# Nanobody design against a Bacteroidota ester cyclase

The target is an ester cyclase from Bacteroidota.

Target sequence: MDALEKNKQVVRQFYTDGWNGRKFDIVHQTHAENWVHHDNSNPNDLGGGPEGNIKRMKELVQAFPDVRFDIEDMVAENDKVVVRFVASGTHKGQFGPIPPTEKQVKMLGYITHRLENGKIVEDWVVRDTYGLMIQLGVIQPGKQ

Starting nanobody, numbered sequentially along the chain: EVQLVESGGGLVQAGGSLRLSCVASGISSLSVLMAWYRQPPGNERDWVATIGPVVIYYADSVKGRFTVSRDNAKNTLYLQMNSLEPEDTATYYCWDVLRGIWGQGTLVTVSS

In silico complex, binder last:
């Protein structure tokens, strides 16, 4: 298995076993201790390492108990793996500043993972947060 | 360069009232989706209230006592806090939800 395929396998395992399988401790195997996370919707929060990632994953599952990440596409080059994903679920718990709405949602996103020595060391995510807020009923299209 | 600055905190006796303000600088307007959080001493931040263009939400612990509002002409978010209880003691933060920006916080102490 070449280096690009090994990197894809690490990233795929994070989504399939970690997110969809609820095996949160896999983050210690897939992510480096010095992991840094760049989120355009929360730019000052750099993720808090593997334990911070696990905490955030558990919080999302609490808000969306049926959350599932589907990998729509995966492209690898050099030390990076880019994932196009769809995250889907039903809003049953507190989600940041939004109490449960019971809405079923799908959110498209892209994330670039940078890997070193078979572990994710840094990533950048962009999500359709505006579309998600519309689906949750918090925002209406074309209104301020 | 973009900053949110809370004010209006202080010491108040139980049963009293305070009005908090959150003013944005470095931007022309607050986002359409804003929230208040609070961090009690030694605890994590807790959500308090959310105001959007079509929704206003309150945590159960503050419903009927707190009112969130905004004045877009003044680029200011407000939190009116009535019937304060010692359990309301916390540092209060405003949160620009869509920009992902927190304020610096203002301390509210409610004495019994």
């Amino acid at each position: 298995m070449d280096a690009l395929e090994k990197n894809k396998q690490v990233v795929r395992q994070f989504y399939t076993d970690g997110w969809n399988g609820r095996k949160f401790d896999i983050v210690h195997q897939t992510h480096a201790e010095n992991w840094v996370h760049h989120d355009n919707s929360n730019p000052n929060d750099l993720g808090g390492g593997p334990e911070g990632n696990i905490k955030r994953m558990k919080e999302l599952v609490q808000a969306f108990p049926d959350v599932r990440f589907d990998i729509e596409d995966m492209v690898a080059e050099n030390d990076k793996v880019v994932v196009r994903f769809v995250a889907s679920g039903t809003h049953k718990g507190q989600f940041g500043p939004i109490p449960p709405t019971e809405k079923q949602v799908k959110m498209l996103g892209y994330i670039t993972h940078r890997l070193e020595n078979g572990k994710i060391v840094e990533d950048w995510v962009v999500r359709d947060t505006y579309g998600l807020m519309i689906q949750l009923g918090v925002i209406q299209p074309g209104k301020q | 360069e973009v900053q949110l600055v809370e004010s209006g905190g202080g010491l108040v006796q139980a049963g009293g009232s305070l009005r908090l303000s959150c003013v944005a600088s470095g931007i022309s307007s607050l986002s359409v989706l804003m929230a208040w959080y609070r961090q009690p001493p030694g605890n994590e931040r807790d959500w308090v209230a959310t105001i959007g263009p079509v929704v206003i939400y309150y945590a159960d612990s503050v419903k009927g006592r707190f009112t969130v509002s905004r004045d877009n002409a003044k680029n200011t978010l407000y939190l009116q806090m009535n019937s304060l209880e010692p359990e309301d003691t916390a540092t209060y933060y405003c949160w620009d939800v869509l920009r992902g920006i927190w304020g610096q916080g203002t301390l509210v102490t409610v004495s019994s």

All structures and binding effects described here are computed, not measured.

## P53D/Y57F/G100Y

P53D/Y57F/G100Y comes out ahead in the prediction and becomes the parent. In the binder's CDR2, Asp53 packs against target Ile139 as proline did, and adds a hydrogen bond to the Gln140 backbone. Phe57, lacking tyrosine's hydroxyl, keeps the contact with target Pro99 and also reaches Val138. In CDR3, Tyr100 rests on target Ser41 and Asn42, which glycine only grazed. These gains plausibly outweigh a lost salt bridge between binder Glu44 and target Lys55, though none can be credited separately.

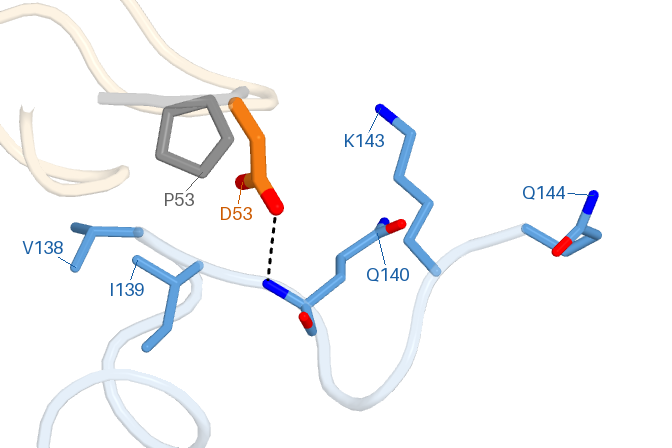
P53D (old side chain gray, new orange) beside target Val138, Ile139 and Gln140 (blue). Here and below, any dashes link polar atoms that lie close in one sampled model; some don't hold up in repeat predictions, and the text doesn't count them.

## D53Y/V54S/V55F

Predicted affinity falls sharply with D53Y/V54S/V55F, so the parent stays. Tyr53 hydrogen-bonds to target Lys143 but gives up Ile139 and the bond to the Gln140 backbone. Ser54 only brushes Gln140, where valine packed, and Phe55 remains on Val138. Binder Leu33, Thr50 and Phe57 each lose packing, suggesting that the added rings in CDR2 disturb the wider fit.

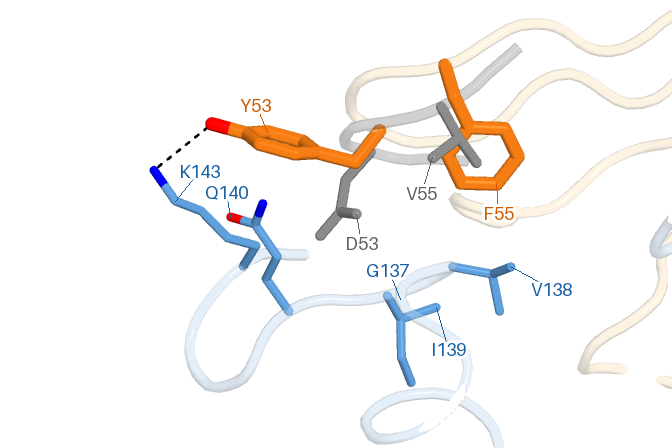
D53Y and V55F with the target stretch from Gly137 to Gln140, and Lys143.

## D53S/L98W/R99Q

D53S/L98W/R99Q leaves predicted affinity about level and is not adopted. Ser53 preserves aspartate's contacts and adds a main-chain bond with target Val138. In CDR3, Trp98 spreads over target Thr129, Tyr130, Met133 and Ile139, whereas leucine only skimmed Met133. Gln99 loses arginine's faint touch on target Ser41, and binder Tyr100 stops packing there. Broader contact need not improve a design.

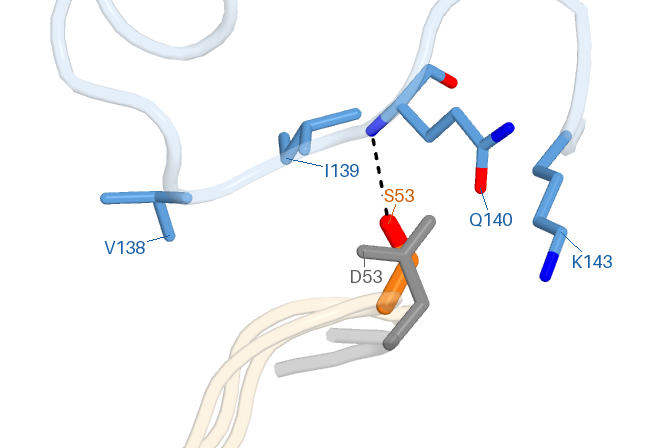
D53S near target Val138, Ile139 and Gln140.

## S29G/V32P/V54N

S29G/V32P/V54N is computed to be favorable and becomes the new parent. In CDR1, position 29 makes no lasting contact before or after, and Pro32 takes over valine's packing on target Ile139. Asn54 meets target Gln140 more lightly than valine did, while binder Asp53 gains a main-chain hydrogen bond with target Val138. Glycine and proline alter backbone preferences, so a better loop shape is a possible explanation.

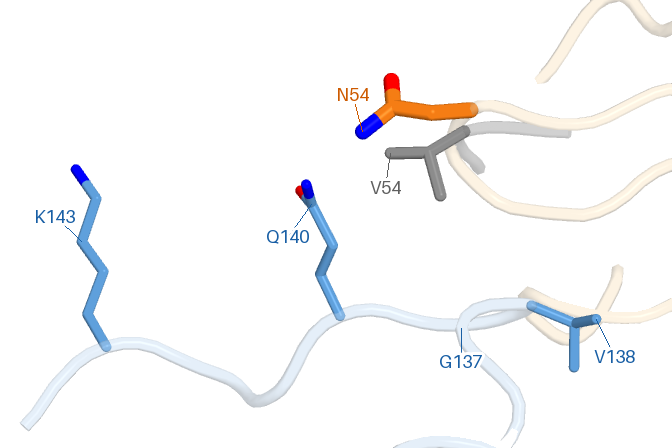
V54N alongside target Gly137, Val138 and Gln140.

## G52L/L98I/Y100F

G52L/L98I/Y100F comes out far behind in the prediction and is dropped. No reliable binding pose emerges, so only the parent's contacts offer clues. There, binder Gly52 lies close to target Val138, where leucine may not fit, and binder Leu98 packs on target Tyr130. Binder Tyr100 now covers target Ser41 to Pro43 and hydrogen-bonds to Asn42, and phenylalanine lacks a hydroxyl for such bonding.

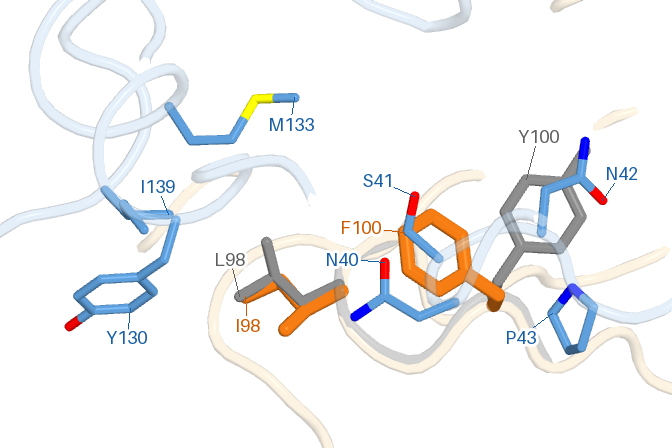
Y100F and L98I laid onto the parent's pose, with target Asn42, Tyr130 and Met133.

## P32R/T50M/Y100L

With P32R/T50M/Y100L, predicted affinity drops steeply, and the parent is retained. Arg32 trades packing on target Ile139 for hydrogen bonds to Tyr130 and the backbone of Gln140 and Lys143. Met50 still touches target Pro97 but loses threonine's bond to its backbone, and Leu100 loses the bond to target Asn42. Binder Trp47 and Tyr37 also shed contacts with Pro97. The new polar contacts apparently cannot compensate for a loosened hold on this proline.

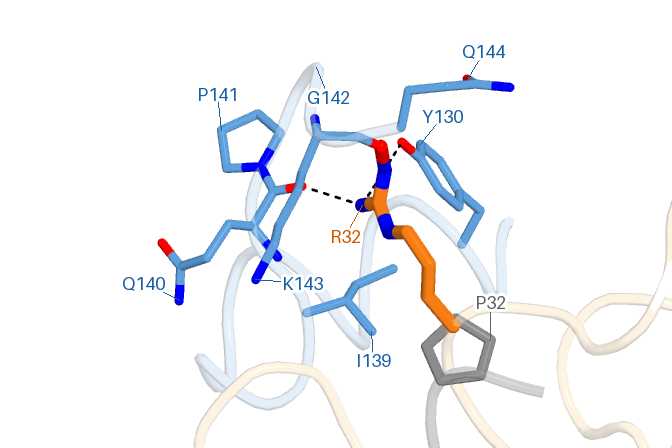
P32R with target Tyr130, Ile139, Gln140 and Lys143.

## G52F/F57M/Y100Q

The prediction for G52F/F57M/Y100Q is strongly unfavorable, and the variant is set aside without a dependable pose. Phe52 puts a ring where glycine sat near target Val138. Meanwhile, flexible side chains replace the aromatics that packed on target Pro99 and Val138 and on the Ser41 loop. Crowding, lost packing or both could be responsible.

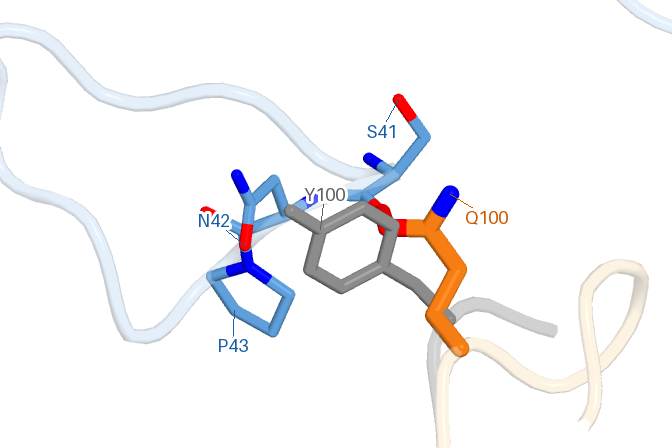
Y100Q near target Ser41, Asn42 and Pro43.

## N54W/F57P/Y100M

N54W/F57P/Y100M lands well behind the parent in the prediction and is discarded, its placement uncertain. Trp54 adds bulk where asparagine grazed target Gln140. Pro57 removes the ring that lay on target Pro99 and Val138 and may distort the binder's strand, while methionine is a poor substitute for tyrosine's hydrogen bonding to target Asn42.

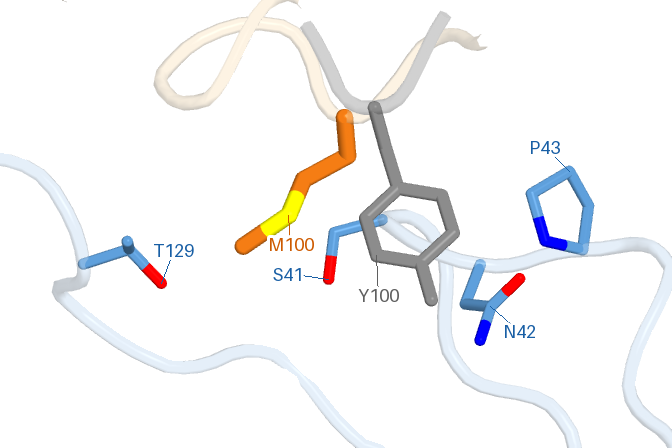
Y100M with target Ser41, Asn42, Pro43 and Thr129.

## D53N/V55W/F57Y

Predicted affinity declines heavily for D53N/V55W/F57Y, leaving the parent in place. Asn53 keeps aspartate's hydrogen bonds and adds another to the target Gln144 backbone, though it no longer packs on Gln140. Trp55 extends from target Val138 to Ile98. Tyr57 holds target Pro99 but loses Val138, perhaps because its hydroxyl suits that nonpolar spot poorly. These modest shifts do not explain so large a decline.

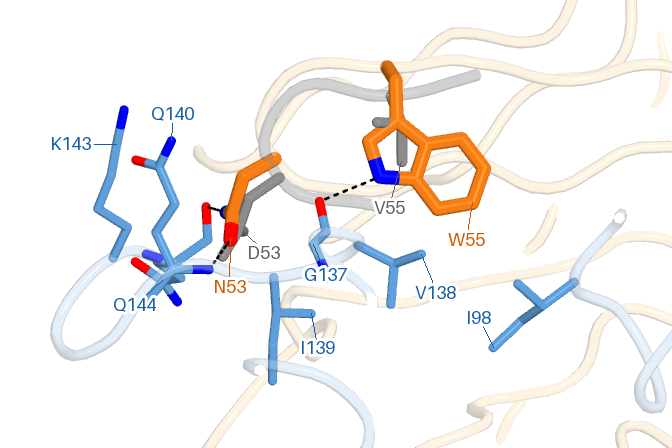
D53N and V55W with target Ile98, Val138, Gln140 and Gln144.

## N54Q/V97F/Y100L

N54Q/V97F/Y100L is computed to be unfavorable and is not kept. Gln54 loses the light contact with target Gln140. Binder Phe97 stays on target Pro97 and reaches Met133, but binder Trp95 comes off that proline, possibly displaced by the larger neighbor. Leu100 covers the same target residues as tyrosine without bonding to Asn42, so packing alone may be insufficient there.

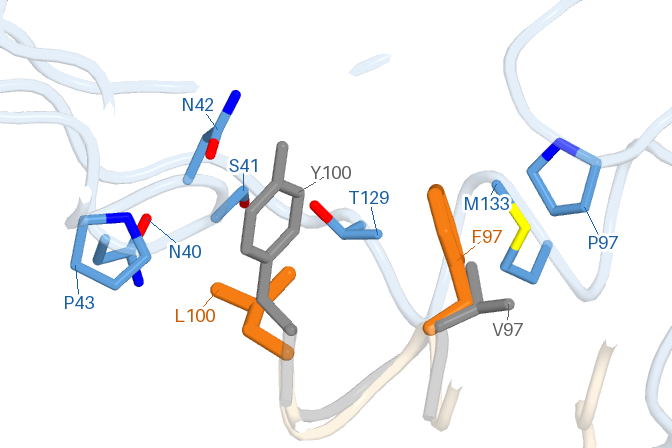
Y100L and V97F with target Ser41 to Pro43, Pro97 and Met133.

## L33W/N54D/Y100R

L33W/N54D/Y100R trails the parent by a wide margin in the prediction and is rejected, with no trustworthy pose. In CDR1, tryptophan may be too large for leucine's place against target Met133 and Val138. Asp54 adds a negative charge beside binder Asp53, and Arg100 replaces the ring on the target's Ser41 loop with a long, charged chain.

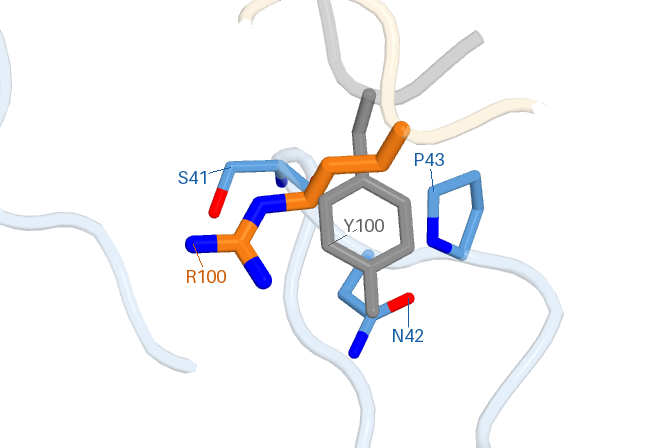
Y100R beside target Ser41, Asn42 and Pro43.

## P32S/A35Y/G52R

Predicted affinity falls a long way with P32S/A35Y/G52R, and the parent stands. The model cannot place this variant with confidence. Ser32 offers less nonpolar surface to target Ile139 than proline. Binder Ala35 and Gly52 lie just within reach of target Pro97 and Val138, respectively, so their light contacts may reflect tight spaces that cannot take tyrosine or arginine.

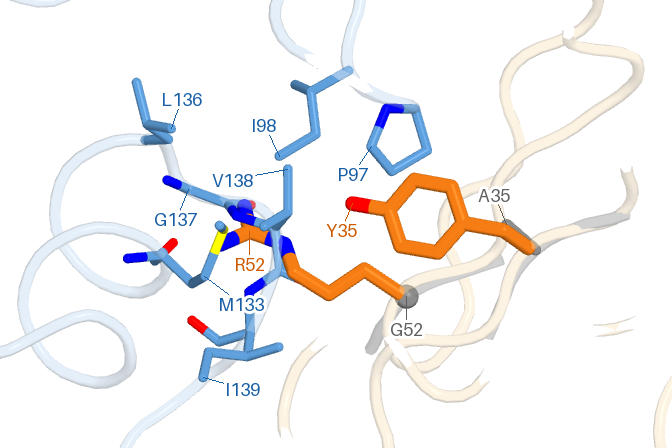
A35Y and G52R laid onto the parent's pose, with target Pro97, Met133 and Val138.

## F57L/V97W/Y100F

F57L/V97W/Y100F is computed to be markedly unfavorable and is not carried forward. Leu57 keeps target Pro99 but loses Val138. Binder Trp97 leaves target Pro97 for Thr129 and Met133, and Phe100 loses both target Pro43 and the bond to Asn42. New hydrogen bonds from binder Tyr37 and Asn54 seem unable to offset these losses.

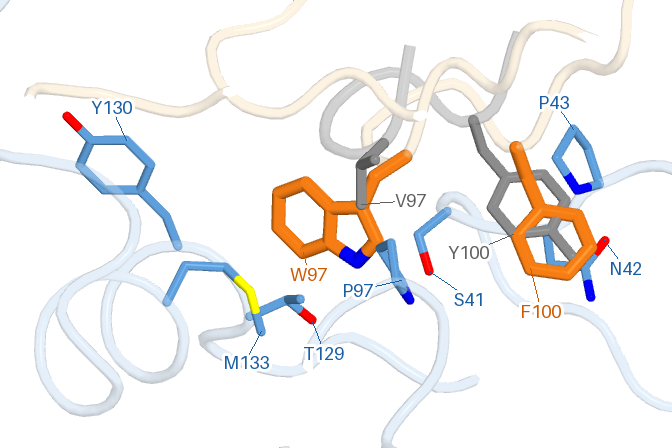
Y100F and V97W with target Asn42, Pro43, Pro97, Thr129 and Met133.

## P32M/L33T/T50R

For P32M/L33T/T50R, predicted affinity is far lower and the pose unresolved, so the parent is unchanged. Met32 removes proline's rigidity next to target Ile139, and Thr33 is shorter and more polar than the leucine on target Met133 and Val138. Arg50 is unlikely to reproduce threonine's close hydrogen bond to the target Pro97 backbone.

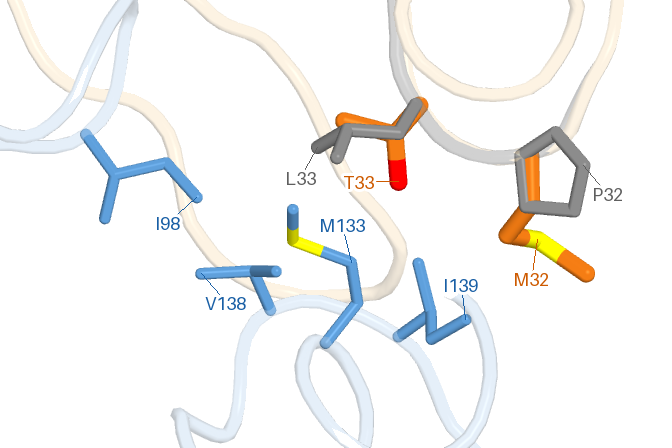
L33T and P32M laid onto the parent's pose, near target Met133, Val138 and Ile139.

## T50N/F57Y/L98F

T50N/F57Y/L98F comes out far behind in the prediction, yields no convincing pose and is abandoned. Asn50 is polar like threonine, but its geometry may not suit target Pro97. Tyr57 restores the hydroxyl present in earlier models lacking its Val138 contact. Phe98 enlarges the residue on target Tyr130, though size alone is a weak explanation, since tryptophan here was tolerated in an earlier variant.

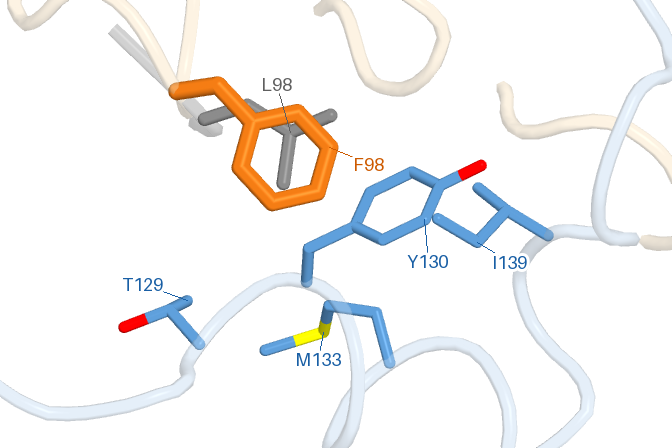
L98F with target Thr129, Tyr130, Met133 and Ile139.

## What the target asks of a binder

The best design carries S29G/V32P/P53D/V54N/Y57F/G100Y. It comes out far ahead of the start in the prediction, with a confidently modelled interface.

Final sequence: EVQLVESGGGLVQAGGSLRLSCVASGISGLSPLMAWYRQPPGNERDWVATIGDNVIFYADSVKGRFTVSRDNAKNTLYLQMNSLEPEDTATYYCWDVLRYIWGQGTLVTVSS

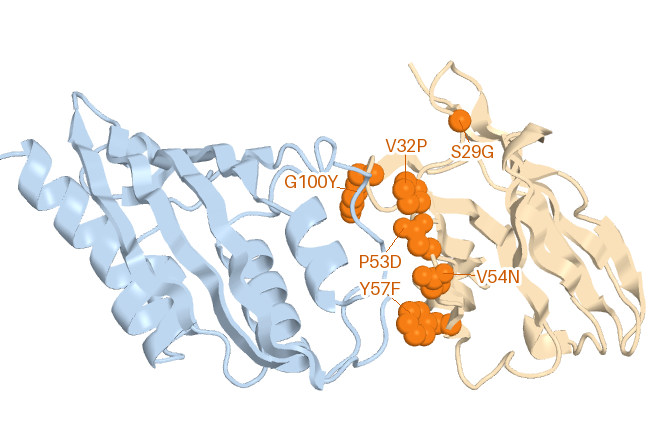
The final complex, with the target pale blue, the binder pale orange and side chains that differ from the start as orange spheres.

Because replacements always came in groups, preferences at single positions are inferences. Around target Pro97, the predictions favor aromatic packing from binder Tyr37, Trp47 and Trp95, a compact Val97, and backbone hydrogen bonds from Trp47 and Thr50.

On target Met133, Val138 and Ile139, they favor nonpolar cover from binder Pro32, Leu33, Val55 and Phe57, the last also resting on target Pro99. Binder Leu98 adds packing on target Tyr130. Binder position 53 appears to suit a short polar residue, such as aspartate or serine, that bonds to the target Gln140 backbone. At binder position 100, the predictions favor tyrosine, which both packs on the target's Ser41 loop and hydrogen-bonds to Asn42.

The predictions argue against bulk at binder positions 35 and 52, aromatic rings at 33, 53, 55 and 97, and replacing Thr50, Phe57 or Tyr100. Above all, they disfavor new peripheral contacts made at the expense of the hold on target Pro97, Val138 and Ile139.